Side-chain variants of a minibinder against a bacterial DUF4145 domain-containing protein

Target, a bacterial DUF4145 domain-containing protein (possibly one domain of it): MDSELDAARELLKHKFIRAAGAIAGVVLEKHLHEVCGAHNITLTKKNSTIADLNEALKNASVIETPQWRFHQHLADIRNLCDHNKKVEPSVDQVNDLIEGVSKVTKTVF

Starting binder, 81 residues: MKISKKELKKLVEKFLKENGIEIDIDMPDNDEEIDLDNEKLGKEFDSYLLNIVNYARAKRDYGKDSKGLKKEIVELKKLVQ

Structure prediction before any mutation:
């Protein structure tokens, strides 16, 4: 059982929507970073975002356009969690982020 | 929604542990309940937890201690006192 994603699910259950999305983002970021390392991809930034990692994987052909687009969608939801804007991410959006991250961690290596 | 102080402490402890933070959380460990349906209170908890996640990531990935992390934990503890 992926304990970090379980923590995100528990946070979302208690309506800590942005914190839940942030944990899911950390999990995705860590995983994509590990995938980059496994494929010997050199990252040009010290503080790579999910978008940076996703682009690096696409450029190295580790993932293709549909996977890239899916990961970008997840990154967009994660970015909503950090913005103090009028539009707050919904529970459904963050649930999609968490479950999408779960899928990525099981299918992309 | 309502959460006991014991359950909130467990959630925070799990959260910090999953992010590699070993800080003693001096929070109440009792059955007293906190009403998170208060929109302002719920959003304040969410904001402090969000900031803690972001600081924990910075510590883990870049090796930097941050007074901001300790400040956010203090603010979270104030809300449950």
């Amino acid at each position: 059982m992926d304990s970090e994603l379980d923590a995100a699910r528990e946070l979302l259950k208690h309506k800590f929507i942005r914190a839940a999305g942030a944990i899911a983002g950390v999990v995705l970021e860590k995983h994509l970073h590990e995938v980059c390392g496994a494929h010997n991809i050199t990252l040009t930034k010290k503080n790579s975002t999910i978008a940076d990692l996703n682009e690096a994987l696409k450029n190295a052909s580790v993932i293709e356009t549909p996977q890239w687009r899916f990961h970008q969608h997840l990154a967009d939801i994660r970015n909503l969690c950090d913005h103090n804007k009028k539009v707050e991410p919904s529970v459904d959006q963050v649930n999609d982020l968490i479950e999408g991250v779960s899928k990525v961690t099981k299918t992309v290596f | 929604m309502k959460i006991s102080k014991k359950e909130l402490k467990k959630l925070v402890e799990k959260f910090l542990k999953e992010n590699g933070i070993e800080i003693d959380i001096d929070m109440p460990d009792n059955d007293e309940e906190i009403d998170l349906d208060n929109e302002k209170l719920g959003k304040e908890f969410d904001s402090y937890l969000l900031n803690i996640v972001n600081y924990a990531r910075a510590k883990r990935d870049y090796g930097k201690d941050s007074k901001g992390l300790k400040k956010e934990i203090v603010e979270l503890k104030k809300l449950v006192q």

The site on the target is mostly helical. Leu11, Phe16, Ala19, Ala22, Ile23 and Val26 provide nonpolar surface, while the polar residues include Glu4, Glu10, Glu29, Lys30 and Arg78. The binder meets them mainly with helices 1 and 2. All structures and effects on binding are computed estimates, untested by experiment. Each round makes one mutation in the baseline, the best design up to that point.

In round 1, N19D is predicted to bind more loosely than the baseline. Binder Asn19, in helix 1, only grazes target Val26, and the aspartate variant cannot be placed reliably. A new negative charge near target Glu4 may be unfavorable, but the contacts do not establish a cause. Asn19 stays.

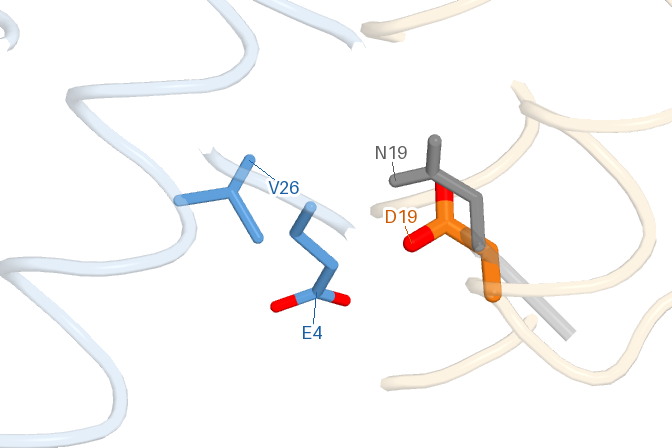
N19D near target Glu4 and Val26, with the old side chain gray, the new one orange and target residues blue. The close-ups each come from a single predicted structure, whose polar contacts are dashed; only those that persist from model to model count as bonds in the text.

Swapping in D61K in round 2 is expected to give a stronger binder. Binder Asp61, in helix 2, holds a negative charge close to target Glu29. Lysine instead packs against that glutamate, forms a salt bridge with it and hydrogen-bonds to the backbone of target Ser48. Replacing repulsion with attraction probably helps, and binder Lys14 also gains a salt bridge to target Glu10. D61K is carried forward.

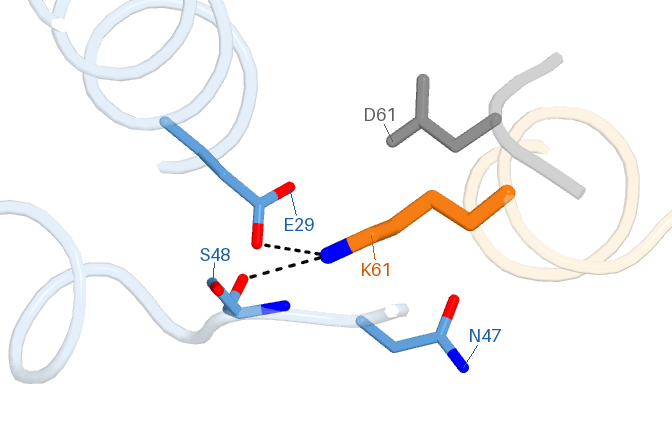
D61K with target Glu29, Asn47 and Ser48.

The N54S variant of round 3 is modeled to perform worse against the target than the baseline. Binder Asn54, in helix 2, hydrogen-bonds to target Arg78 and Asp82, whereas serine makes no lasting contact. Although still polar, it is probably too short to reach these partners. Asn54 is retained.

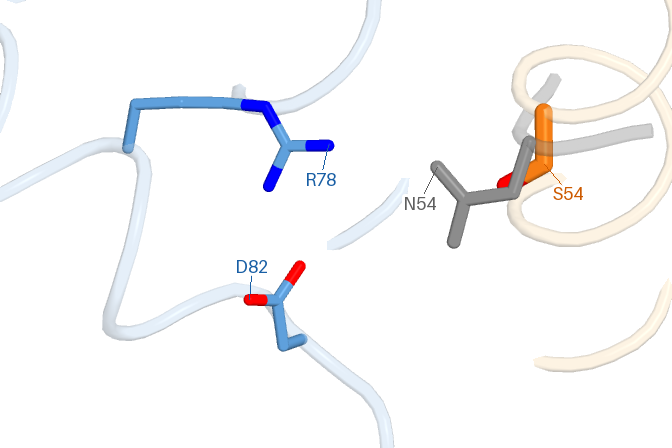
N54S with target Arg78 and Asp82.

With D46I in place in round 4, predicted engagement of the target is far worse. Binder Asp46, in helix 2, rests against target Phe16 and Arg18 and hydrogen-bonds to the backbone of Ile17, Arg18 and Ala19. These three residues begin a target helix, where exposed amide groups suit a carboxylate. Isoleucine has no side-chain acceptor, which may explain why no dependable binding mode emerges. The mutation is dropped.

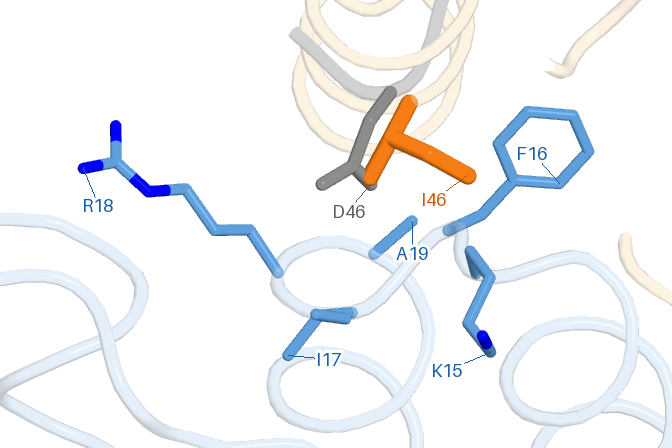
D46I laid onto the earlier design's pose, with target Lys15 through Ala19.

In round 5, L11K is computed to bind far more loosely than the baseline. The binder's Leu11, in helix 1, lies against target Glu10, Leu11, His14 and Phe16. The lysine variant has no well-defined placement, plausibly because partly burying a charge costs more than pairing with target Glu10 could return. Leucine stays.

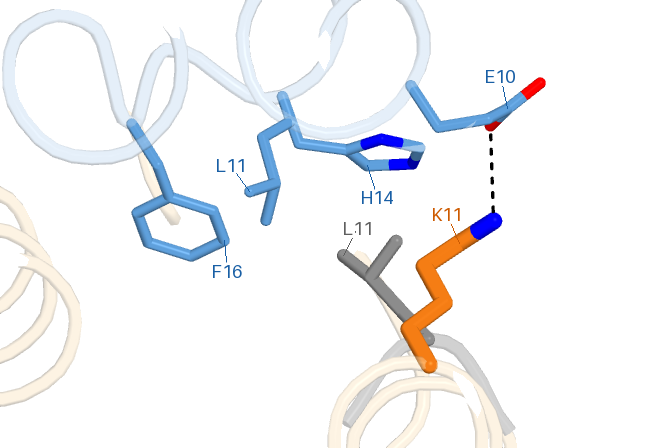
L11K with target Glu10, Leu11, His14 and Phe16.

Introducing E7K in round 6 is expected to weaken binding. Binder Glu7, in helix 1, has no persistent partner on the target, and lysine adds packing and a salt bridge with target Glu10. However, binder Lys14 loses its own bridge to Glu10 and its contact with target Ala7, and binder Leu8 leaves target Phe16. The new ion pair seems merely to replace an existing one at some cost in packing. E7K is not kept.

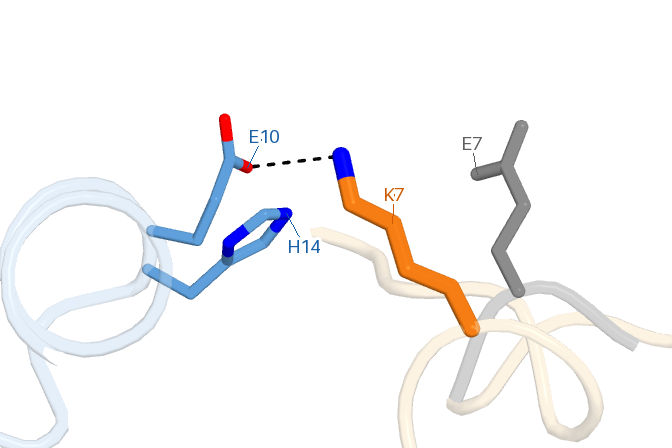
E7K with target Glu10 and His14, the old binder laid onto the new pose.

The L11Y variant of round 7 performs worse than the baseline in the prediction. Tyrosine hydrogen-bonds to target Glu10 and still contacts target Leu11, but no longer His14 or Phe16. Binder Lys14 and Phe15 also lose contacts, suggesting that the larger ring disturbs the seating of helix 1. Leucine is again retained.

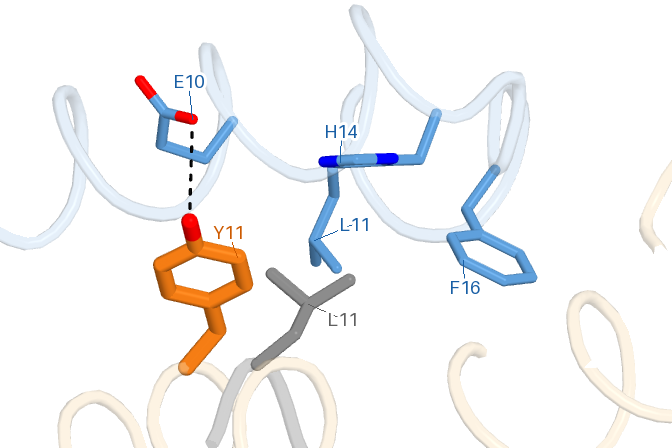
L11Y with target Glu10, Leu11, His14 and Phe16.

With D46H in round 8, the target is predicted to be engaged far less well. No reliable complex is obtained. Histidine can form hydrogen bonds, but its bulkier, usually neutral ring presumably cannot reproduce the hold of a carboxylate on the backbone of target Ile17, Arg18 and Ala19. The baseline is unchanged.

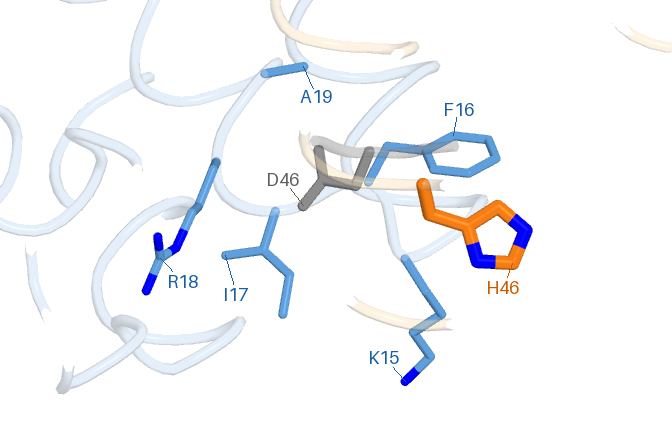
D46H with target Lys15 through Ala19.

In round 9, D46W is predicted to bind far more loosely than the baseline. Its position on the target is also uncertain. Tryptophan might be imagined stacking on target Phe16, but it removes the acceptors for the adjacent backbone. The similar results for three different replacements point to loss of the carboxylate as the shared cause. Binder Asp46 stays.

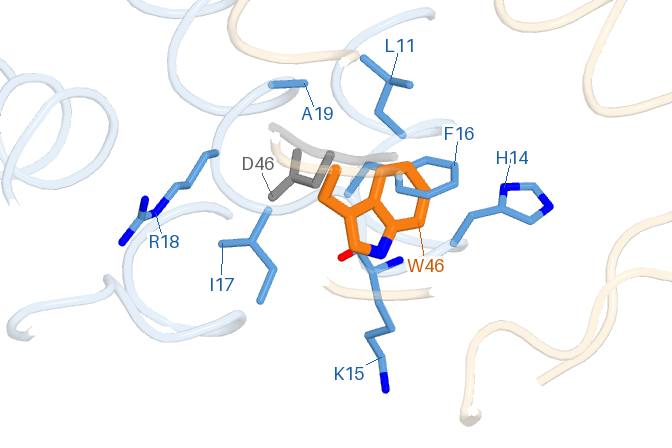
D46W laid onto the earlier design's pose, with target Leu11 and His14 through Ala19.

Swapping in K61I in round 10 is expected to strengthen binding. Binder residue 61 gives up its salt bridge to target Glu29 and its hydrogen bond to Ser48, and packs against target Glu29 and Lys30. The aliphatic stems of charged residues can serve as nonpolar surface, which may be worth more here than an exposed ion pair. Along helix 2, binder Leu50 and Asn51 gain contacts with target His83 and binder Val53 with target Ile23, although binder Asn54 loses its bond to target Asp82. Ile61 enters the baseline.

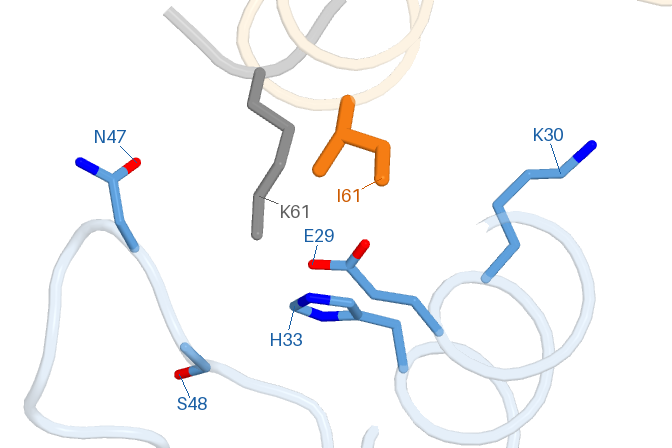
K61I with target Glu29, Lys30, His33, Asn47 and Ser48.

The L11S variant of round 11 is computed to perform far worse against the target. Serine only brushes target Glu10, Leu11 and His14, where leucine packs against them. Together with the lysine and tyrosine results, this suggests a need for a medium-sized nonpolar side chain. The mutation is discarded.

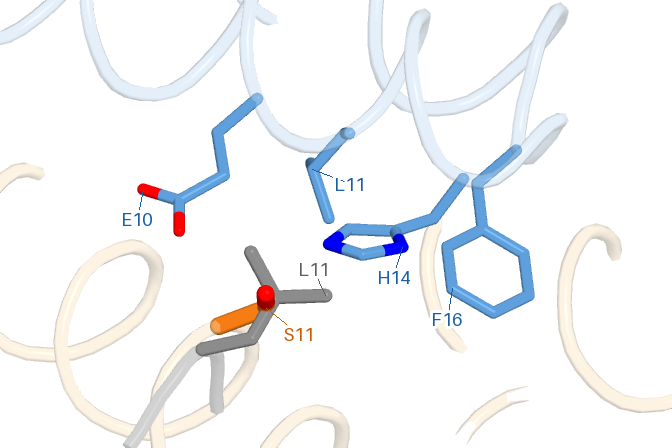
L11S with target Glu10, Leu11, His14 and Phe16.

With V53L in place in round 12, modeled engagement is far worse than for the baseline. Binder Val53, in helix 2, sits against target Ala22 and Ile23, and the leucine variant finds no convincing fit. The helices probably approach too closely here to admit a longer side chain, even one of similar chemistry. Val53 remains.

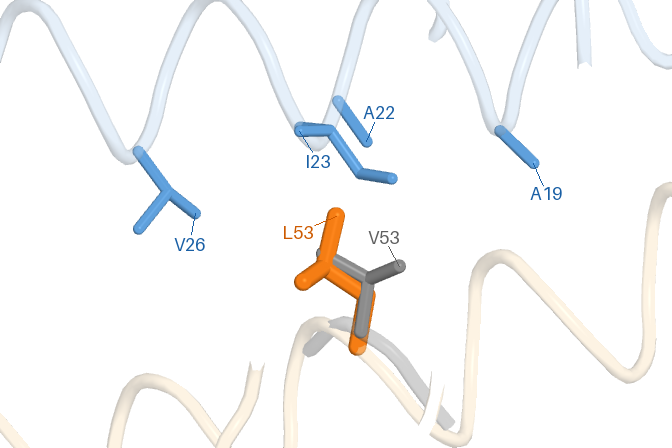
V53L with target Ala19, Ala22, Ile23 and Val26.

In round 13, G20E is predicted to bind more tightly than the baseline. Binder Gly20 lies in a loop without stable target contact, and glutamate only just reaches target Lys30. Elsewhere, binder Met1 gains packing with target Lys13, and binder Tyr62 a hydrogen bond to target Glu29. Charge attraction or a less flexible loop could contribute, but the slight direct contact explains little. G20E is carried forward.

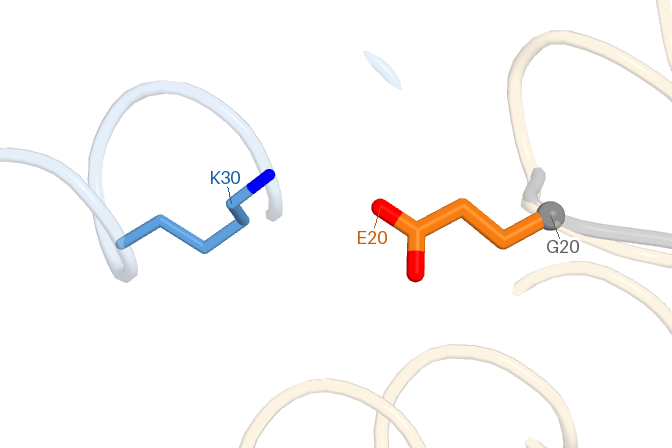
G20E with target Lys30.

Restoring lysine with I61K in round 14 is expected to leave a much weaker binder. The salt bridge to target Glu29 and the bond to the Ser48 backbone return, but packing against target Glu29 and Lys30 goes. Binder Tyr62 loses its hydrogen bonds to target Glu29 and Ser48, and binder Arg60 its salt bridge to target Glu4. In this background, lysine may compete with its neighbor for the same partners. Ile61 is kept.

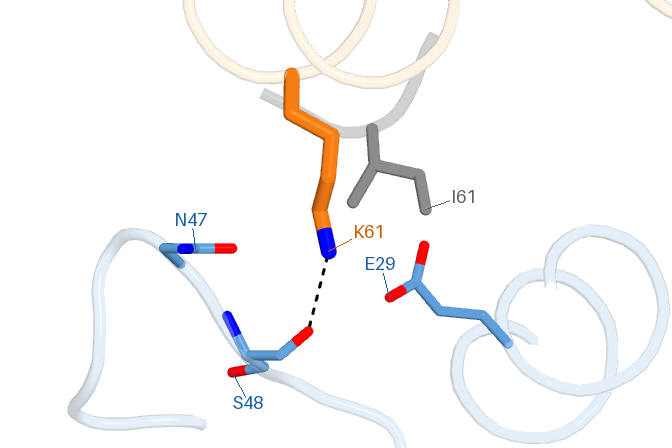
I61K with target Glu29, Asn47 and Ser48, the old binder laid onto the new pose.

The L8P variant of round 15 is modeled to perform worse than the baseline. Both side chains touch target Phe16 from helix 1, but proline lacks the amide hydrogen that a regular helix uses. Despite some new contacts elsewhere, binder Met1 parts from target Lys13 and His14, and binder Leu11 from His14, consistent with local distortion. Leu8 stays.

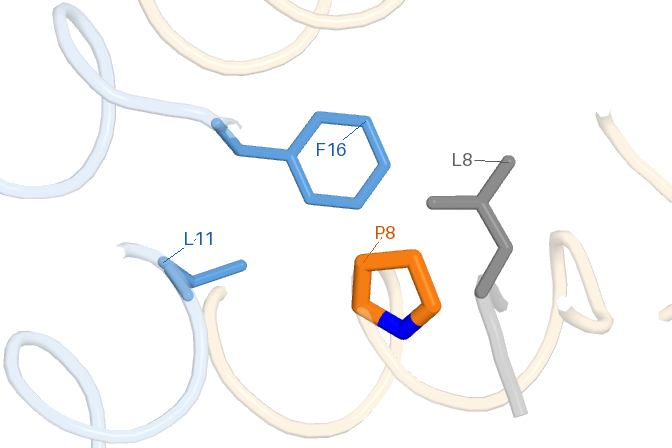
L8P with target Leu11 and Phe16, the old binder laid onto the new pose.

With F45I in place in round 16, predicted engagement of the target is far better. Both residues contact target Phe16 from helix 2, so the changes appear elsewhere. Binder Lys14 gains contact with target Ser3, and binder Phe15 and Asn19 with target Glu4. Binder Leu8 and Leu11 lose target Phe16, and the latter also His14. The smaller side chain may let helix 1 settle differently, though the contacts do not readily explain the size of the gain. F45I joins the baseline.

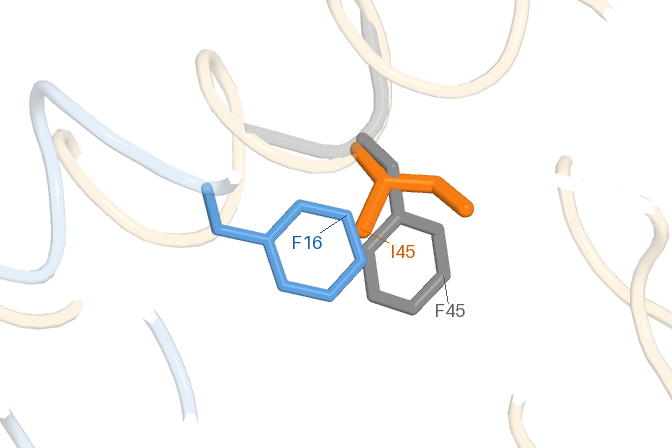
F45I with target Phe16.

In round 17, K14R is predicted to bind about on par with the baseline. Binder Lys14, in helix 1, touches target Ser3 and Ala7, and arginine keeps the charge and the Ser3 contact. Binder Glu18 trades its hydrogen bond to target Ser3 for a backbone-mediated one with target Lys30. These small changes appear to balance, and Lys14 is retained.

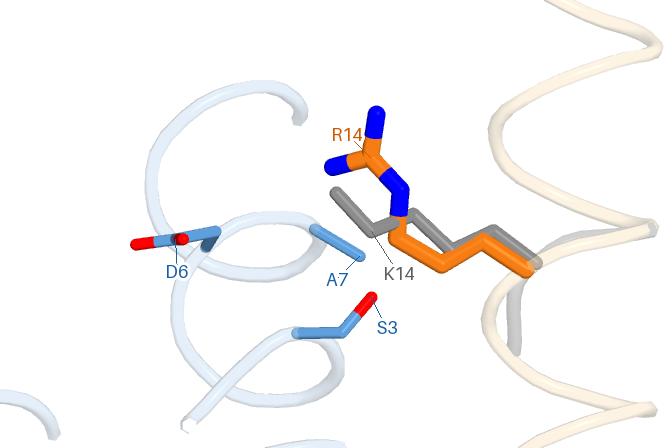
K14R with target Ser3, Asp6 and Ala7.

Swapping in Y62L in round 18 is expected to leave a roughly equally good binder. Binder Tyr62, in helix 2, hydrogen-bonds to target Glu29, His33 and the Ser48 backbone, and lies against His33, Lys46 and Asn47. Leucine preserves only the packing with the last two. The hydrogen bonds may therefore add little net benefit, perhaps because water can replace them. Tyr62 stays.

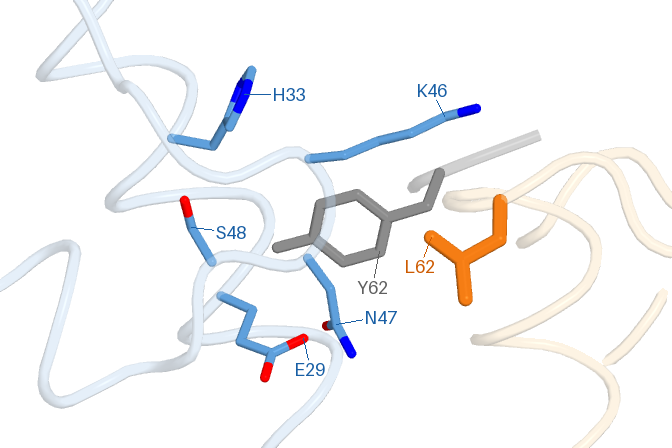
Y62L with target Glu29, His33, Lys46, Asn47 and Ser48.

The best design overall is that of round 16, which carries G20E, F45I and D61I, the last by way of lysine. Its interface is modeled with confidence, and it is predicted to bind far better than the starting design.

Final binder: MKISKKELKKLVEKFLKENEIEIDIDMPDNDEEIDLDNEKLGKEIDSYLLNIVNYARAKRIYGKDSKGLKKEIVELKKLVQ

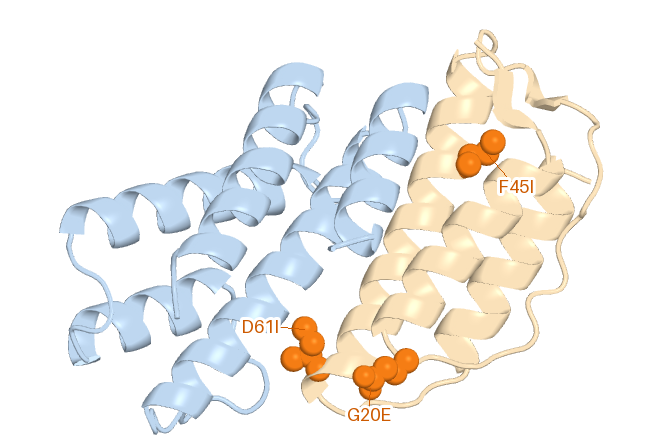
The final complex, with the target pale blue, the binder pale orange and side chains that differ from the start as orange spheres.

For this target, the predictions favor a binder built around three closely fitted positions: aspartate at 46 to accept hydrogen bonds from the backbone of target Ile17 to Ala19, leucine at 11 against target Glu10 and Leu11, and a compact valine at 53 against target Ala22 and Ile23. Isoleucine is preferred to phenylalanine at binder position 45, beside target Phe16, and to either charged residue tried at 61, over target Glu29 and Lys30. Asparagines at binder positions 19 and 54 and glutamate at 20 support the polar margin, while position 14 tolerates arginine and 62 tolerates leucine.

On the binder, the predictions disfavor losing the carboxylate at 46, placing a charged, small polar or bulky aromatic residue at 11, lengthening 53 or shortening 54. They also weigh against aspartate at 19 or 61, proline at 8, and salt bridges gained at the expense of packing or of a neighbor's contacts.